Target, an HTH luxR-type domain-containing protein from Actinomycetes (possibly one domain of it): MGFPDVVSRGDDVASDLDRAGLTDEDLLLLAELAKGVTADRVGRSLDVSGRTVRRRLRGICDRIGVATAIEAVAWAARRRLI

Starting design, a 64-residue minibinder: SFMAVLLELASGPAEVFIRGARLLIERVRRKRRSGEVSPADADHLIRLIRGFSENYRAERREAQ

Structure prediction before any mutation:
Amino acid sequence: MGFPDVVSRGDDVASDLDRAGLTDEDLLLLAELAKGVTADRVGRSLDVSGRTVRRRLRGICDRIGVATAIEAVAWAARRRLI
Amino acid sequence: SFMAVLLELASGPAEVFIRGARLLIERVRRKRRSGEVSPADADHLIRLIRGFSENYRAERREAQ
């Protein structure tokens, strides 16, 4: 029973609610995209394809309810997560 | 801000987004010339707009 209510209580001050369950790695990816770094370039740094990076990004977008990377970056910036 | 414009364009046709990004770059260049934006800030903004444009195009290709 790993439901969000039980897990999120012990993690932090308030930032988990602001993060919508995004991991530190998710936020680091969004921070790189916010600098104008392309998914292909991120992929090269991580030794994975740009398609793999875009798939992870789509998962982030789905989780927070947006359609595009720029919307995800805006969402995170507004919340000062990046 | 330019981010707000790109964000709004992202919900529309891809051609409009790409053209809009190009027009934003032109606007940044005009602001640099008028002194409204420093040369360093202008270069930074243009790099950001180009990066988002490239990522956007890649996203659209994968969605087809």

The site on the target has a hydrophobic patch (Leu33, Ala34, Ala69, Ile70, Val73, Ala74), a loop leading from Gly36 to Ala39, and a basic cluster (Arg51, Arg54, Arg58). The binder's first helix rests on the patch, and its third spans all three regions. All structures and binding outcomes here are computed, not measured.

## Candidate 1

Alanine 21 to leucine and arginine 60 to glutamate replace two binder residues without lasting target contacts. The predicted effect is strongly negative. No reliable binding mode emerges, and the contacts do not explain why.

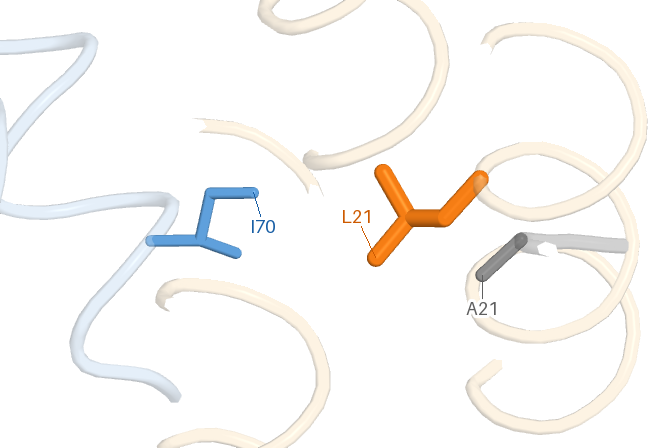
Alanine 21 to leucine near target Ile70, with the old side chain gray, the new one orange and target residues blue. In every panel, a dashed line is a polar contact in that particular model; a bond that most other predictions lack is treated as absent in the text.

## Candidate 2

Glutamate 62 to asparagine removes a third-helix acid that forms salt bridges with target Arg54 and Arg58. Computed binding goes down sharply. The binder's placement becomes uncertain, probably because a neutral amide cannot offset the arginines' charge.

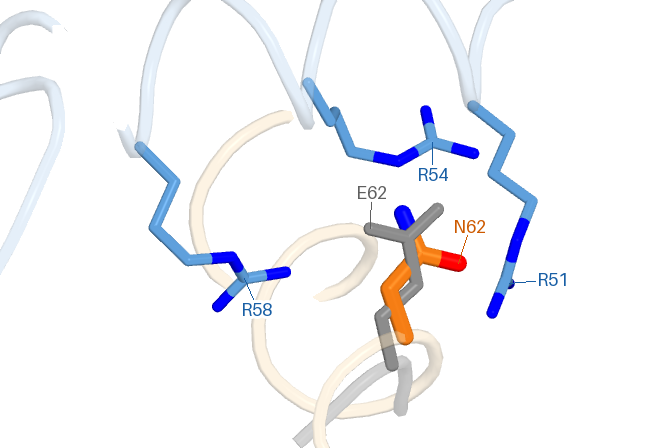
Glutamate 62 to asparagine, overlaid on the parent's pose, with target Arg51, Arg54 and Arg58.

## Candidate 3

Leucine 48 to glutamate accompanies asparagine 55 to serine. Leu48 lies against target Lys35, while Asn55 hydrogen-bonds to the backbone of target Val37 and Ala39. The pair has a large negative predicted effect, leaving no well-defined complex. Serine may be too short to reach that backbone, though either replacement could be responsible.

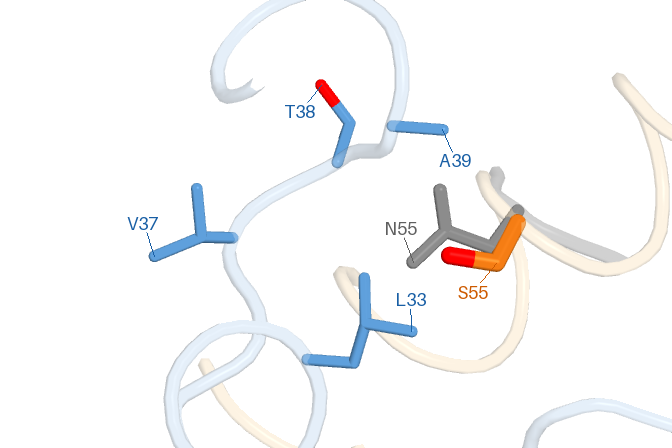
Asparagine 55 to serine, overlaid on the parent's pose, with target Val37, Thr38 and Ala39.

## Candidate 4

Leucine 6 to phenylalanine enlarges a first-helix residue touching target Ile70, and aspartate 41 to glutamate alters one with no regular partner. Computed binding goes up substantially, and this becomes the parent.

Phe6 covers target Ile70, Val73 and Ala74. The binder shifts, bringing its Ala10 and Phe17 onto Ile70 and letting its His44 hydrogen-bond to the backbone of target Ala34, while its Met3, Leu7 and Leu48 give up contacts. Glu41 remains unengaged, so fuller coverage of the patch is the likelier cause, although neither replacement is tested alone.

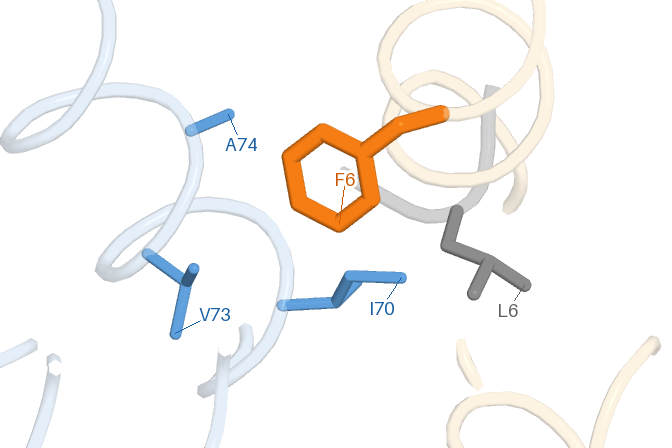
Leucine 6 to phenylalanine with target Ile70, Val73 and Ala74, the old binder overlaid on the new pose.

## Candidate 5

Phenylalanine 17 to tryptophan, in the second helix, comes with phenylalanine 52 to leucine, in the third. Both original rings touch target Ile70, and Phe52 also meets Leu33 and Ala69. The predicted effect is markedly negative. Both new residues reach Ile70, but Leu52 misses Ala69, and binder Tyr56 loses its hydrogen bond to the Ile70 backbone. Resizing the two side chains probably disturbs their fit around Ile70.

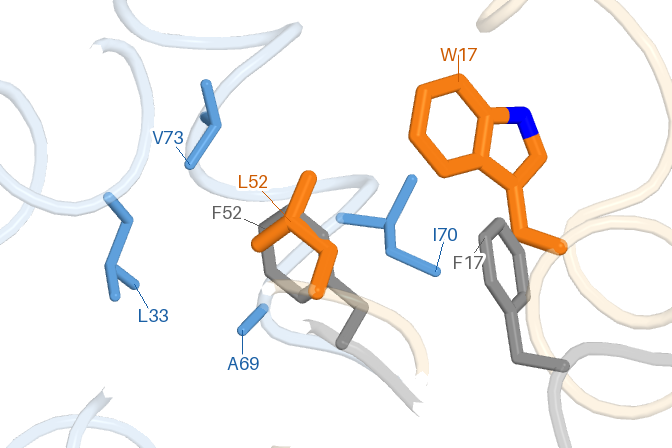
Phenylalanine 52 to leucine and phenylalanine 17 to tryptophan, with target Leu33, Ala69 and Ile70.

## Candidate 6

Alanine 10 to asparagine changes a small first-helix residue resting on target Ile70. Computed binding goes down steeply, with no dependable pose. A larger, polar group is probably hard to bury there.

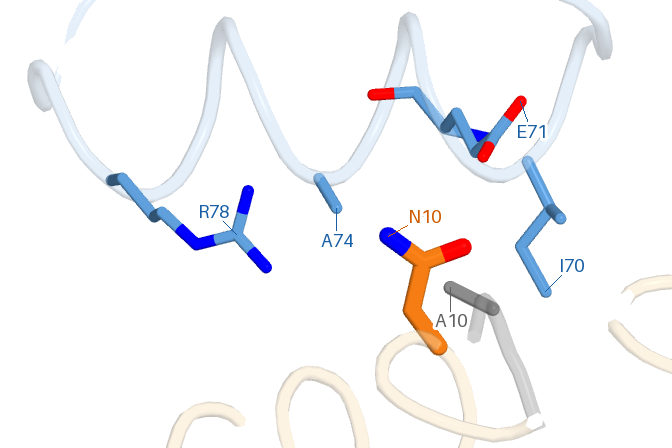
Alanine 10 to asparagine, with target Ile70, Glu71 and Ala74.

## Candidate 7

Phenylalanine 52 to leucine now appears alone, replacing the ring against target Leu33, Ala69 and Ile70. The predicted effect is strongly negative. Leucine keeps those neighbors, yet binder Phe6 and Tyr56 lose their contacts with Ile70. The ring's bulk may seat the surrounding interface.

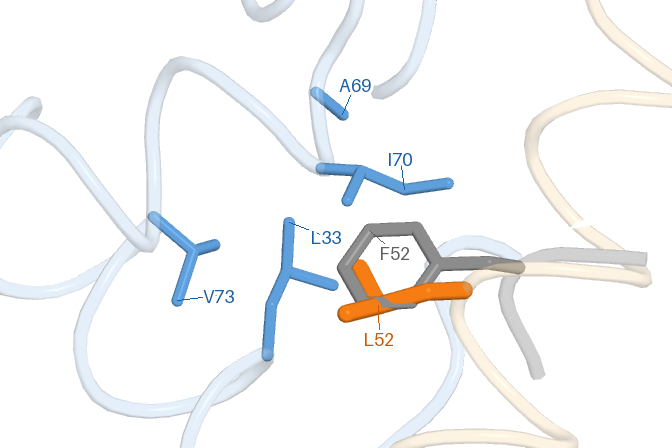
Phenylalanine 52 to leucine, with target Leu33, Ala69 and Ile70.

## Candidate 8

Alanine 10 to leucine adds hydrophobic bulk where the binder meets target Ile70. Computed binding goes down considerably. Leu10 touches target Ile70 and Ala74, but the hydrogen bond from binder Tyr56 disappears. Together with the asparagine result, this suggests there is room only for a small side chain.

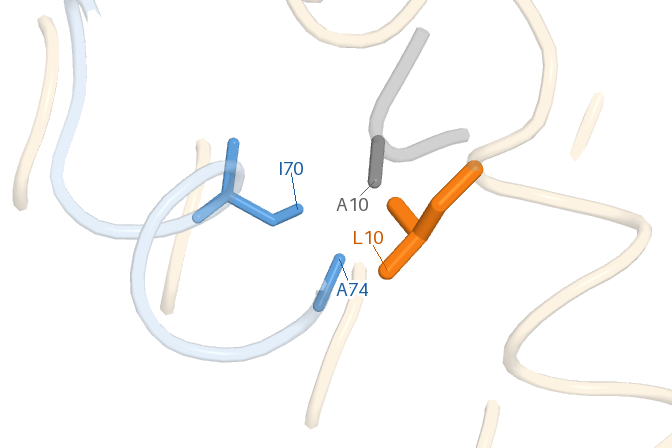
Alanine 10 to leucine, with target Ile70 and Ala74.

## Candidate 9

Leucine 9 to lysine and arginine 47 to methionine alter residues that only graze the target, the first at Ile70 and the second at Lys35 and Gly36. A large negative effect is predicted, and the complex is poorly defined. Such faint contacts offer little explanation.

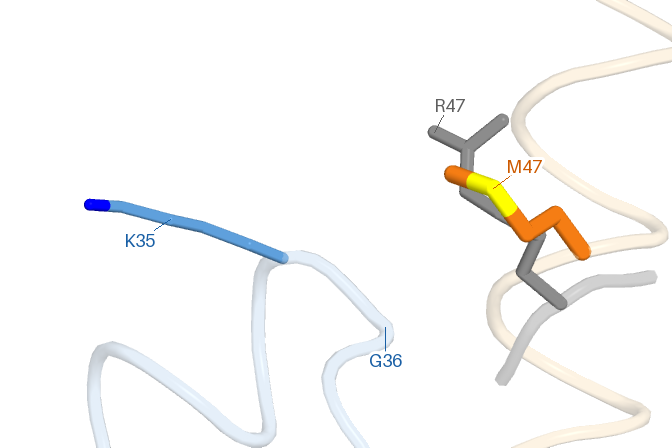
Arginine 47 to methionine, overlaid on the parent's pose, with target Lys35 and Gly36.

## Candidate 10

Phenylalanine 6 to methionine replaces the ring on the hydrophobic patch, and asparagine 55 to tryptophan replaces the amide bonded to the backbone of target Ala39. Computed binding goes down sharply. No convincing pose remains, perhaps because packing and hydrogen bonding are disrupted together.

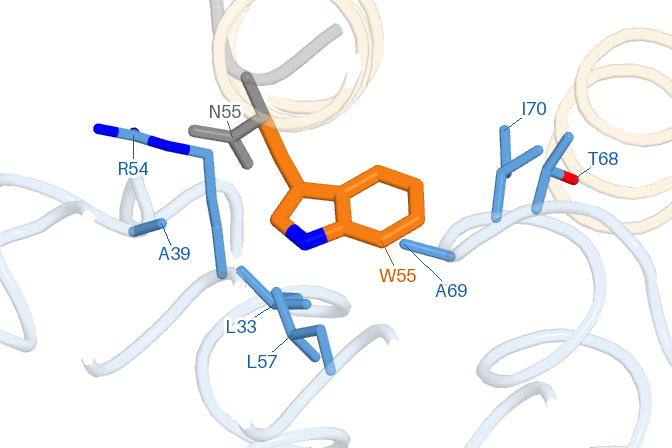
Asparagine 55 to tryptophan, overlaid on the parent's pose, with target Leu33, Ala39 and Arg54.

## Candidate 11

Glycine 51 to alanine adds a methyl group where the third helix brushes target Thr38. The predicted effect is positive, and the replacement is carried forward. Ala51 sits against target Gly36 and Thr38, probably filling a small gap, and may also steady the helix.

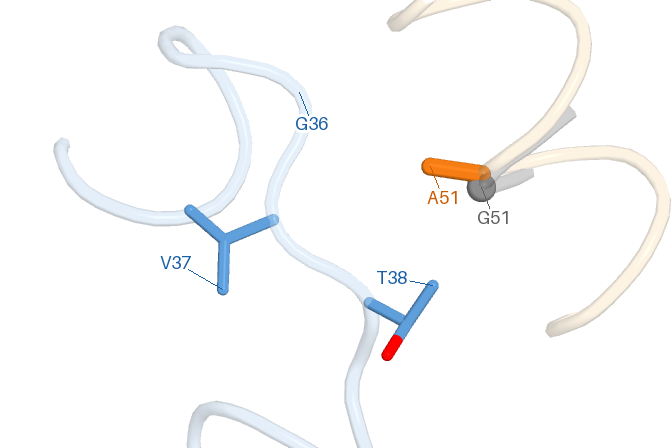
Glycine 51 to alanine, with target Gly36, Val37 and Thr38.

## Candidate 12

Isoleucine 49 to valine trims a third-helix residue with no persistent target contact. Computed binding is essentially unchanged, so the parent stays. Valine is likewise unengaged, which probably explains the tolerance.

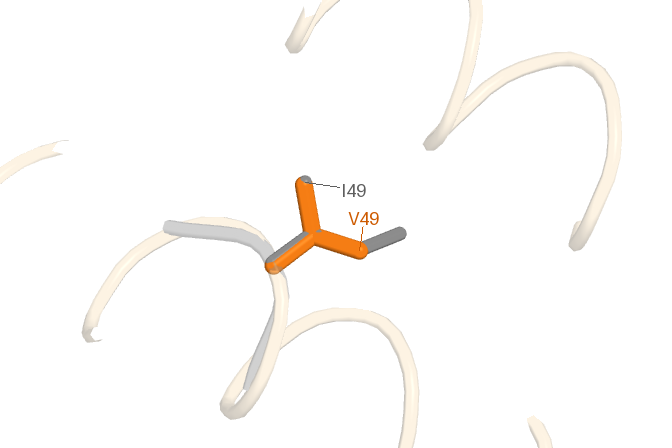
Isoleucine 49 to valine, with no target residue near enough to show.

## Candidate 13

Alanine 51 to histidine is paired with glutamate 54 to methionine. Ala51 abuts the target loop, and Glu54 lies near the like-charged target Asp40. The predicted effect is heavily negative, with no reliable placement. Histidine may crowd the loop and outweigh any relief of repulsion, but the two effects cannot be separated.

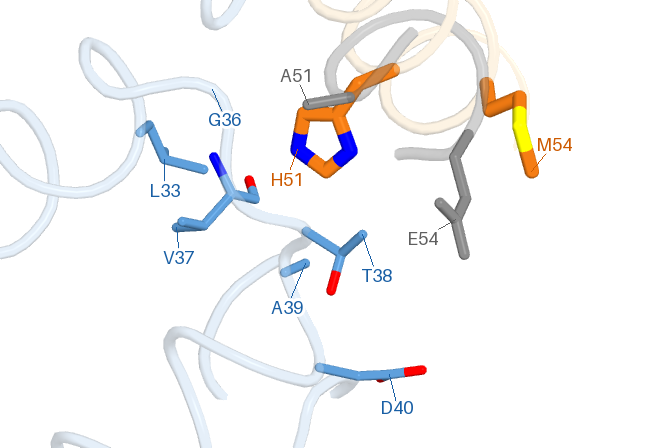
Alanine 51 to histidine and glutamate 54 to methionine, with target Gly36, Thr38 and Asp40.

## Candidate 14

Glycine 12 to arginine changes a binder loop residue without a target partner, while asparagine 55 to aspartate changes the one bonded to the backbone of target Ala39. Computed binding goes up, and both replacements enter the parent. Asp55 keeps that hydrogen bond, touches target Thr38 and adds a salt bridge to target Arg54. Arg12 finds no partner, so adding charge at position 55 while preserving shape is the plausible cause, though it is not isolated.

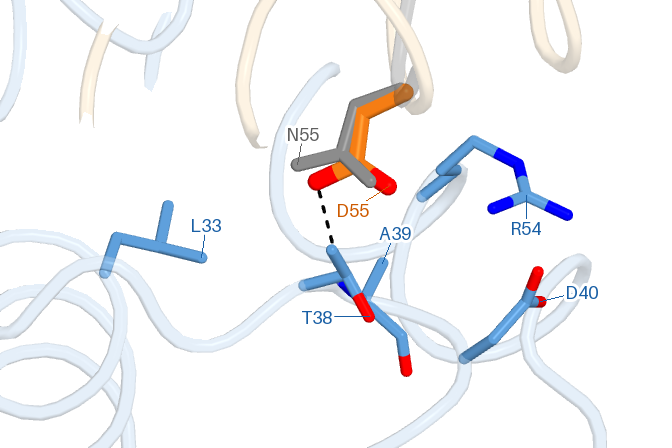
Asparagine 55 to aspartate, with target Thr38, Ala39 and Arg54.

## Candidate 15

Phenylalanine 6 to alanine and phenylalanine 52 to leucine replace two rings on the hydrophobic patch, the first of which also touches target Phe3. The predicted effect is strongly negative. The binder has no settled position, presumably because too much nonpolar packing is lost.

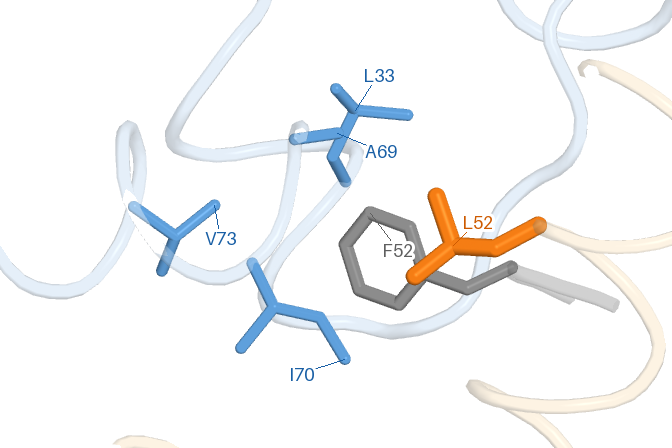
Phenylalanine 52 to leucine, with target Leu33, Ala69, Ile70 and Val73.

## Candidate 16

Aspartate 55 to serine shortens the residue linking target Ala39 and Arg54. Computed binding goes down steeply, and the pose becomes uncertain. Serine lacks the charge for the salt bridge and probably the reach for the backbone hydrogen bond.

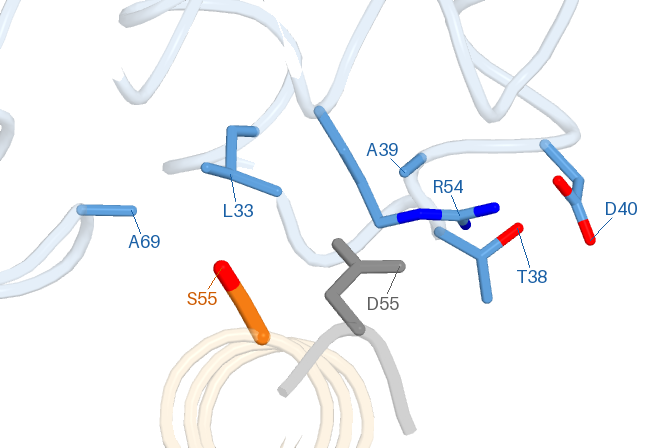
Aspartate 55 to serine, with target Thr38, Ala39 and Arg54.

## Candidate 17

Arginine 22 to glycine removes a second-helix side chain that makes no sustained target contact. The predicted effect is about neutral, and the parent is retained. Glycine makes none either, consistent with a position outside the interface.

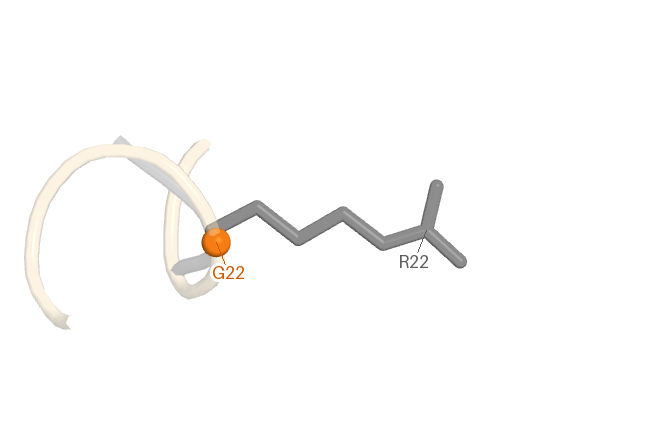
Arginine 22 to glycine, with no target residue close enough to draw.

## Candidate 18

Arginine 47 to asparagine comes with aspartate 55 to tryptophan. Arg47 skims target Lys35 and Gly36, while Asp55 engages target Ala39 and Arg54. Computed binding goes down by a wide margin. Asn47 meets Gly36, and Trp55 lies against target Ala39, Val53, Arg54 and Leu57 without the hydrogen bond or salt bridge. Extra packing apparently cannot replace those polar links, though Asn47 may share responsibility.

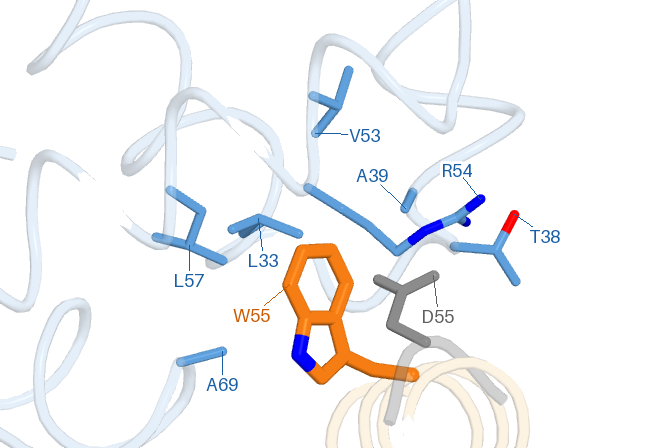
Aspartate 55 to tryptophan, with target Ala39, Val53, Arg54 and Leu57.

## Final design

Candidate 14 is the best overall, with computed binding far above the start. It carries leucine 6 to phenylalanine, glycine 12 to arginine, aspartate 41 to glutamate, glycine 51 to alanine and asparagine 55 to aspartate.

Final sequence: SFMAVFLELASRPAEVFIRGARLLIERVRRKRRSGEVSPAEADHLIRLIRAFSEDYRAERREAQ

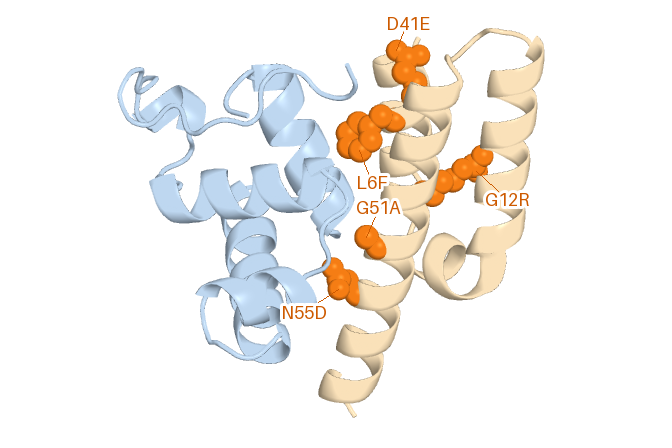
The final complex, with the target pale blue, the binder pale orange and side chains that differ from the start as orange spheres.

## What the target favors

The predictions favor phenylalanines at binder positions 6 and 52 over the hydrophobic patch around target Ile70, supported by binder Phe17 and by hydrogen bonds from His44 and Tyr56 to the target backbone. Alanine suits the close approaches at positions 10 and 51. Acids suit the basic cluster: aspartate at 55 engages both the backbone of target Ala39 and the side chain of Arg54, and glutamate at 62 also pairs with Arg54.

They disfavor shrinking the ring at 52, enlarging position 10 and probably 51, neutralizing 62, or placing serine or probably tryptophan at 55. Additional contacts alone do not ensure better predicted binding, particularly when they cost a hydrogen bond or salt bridge.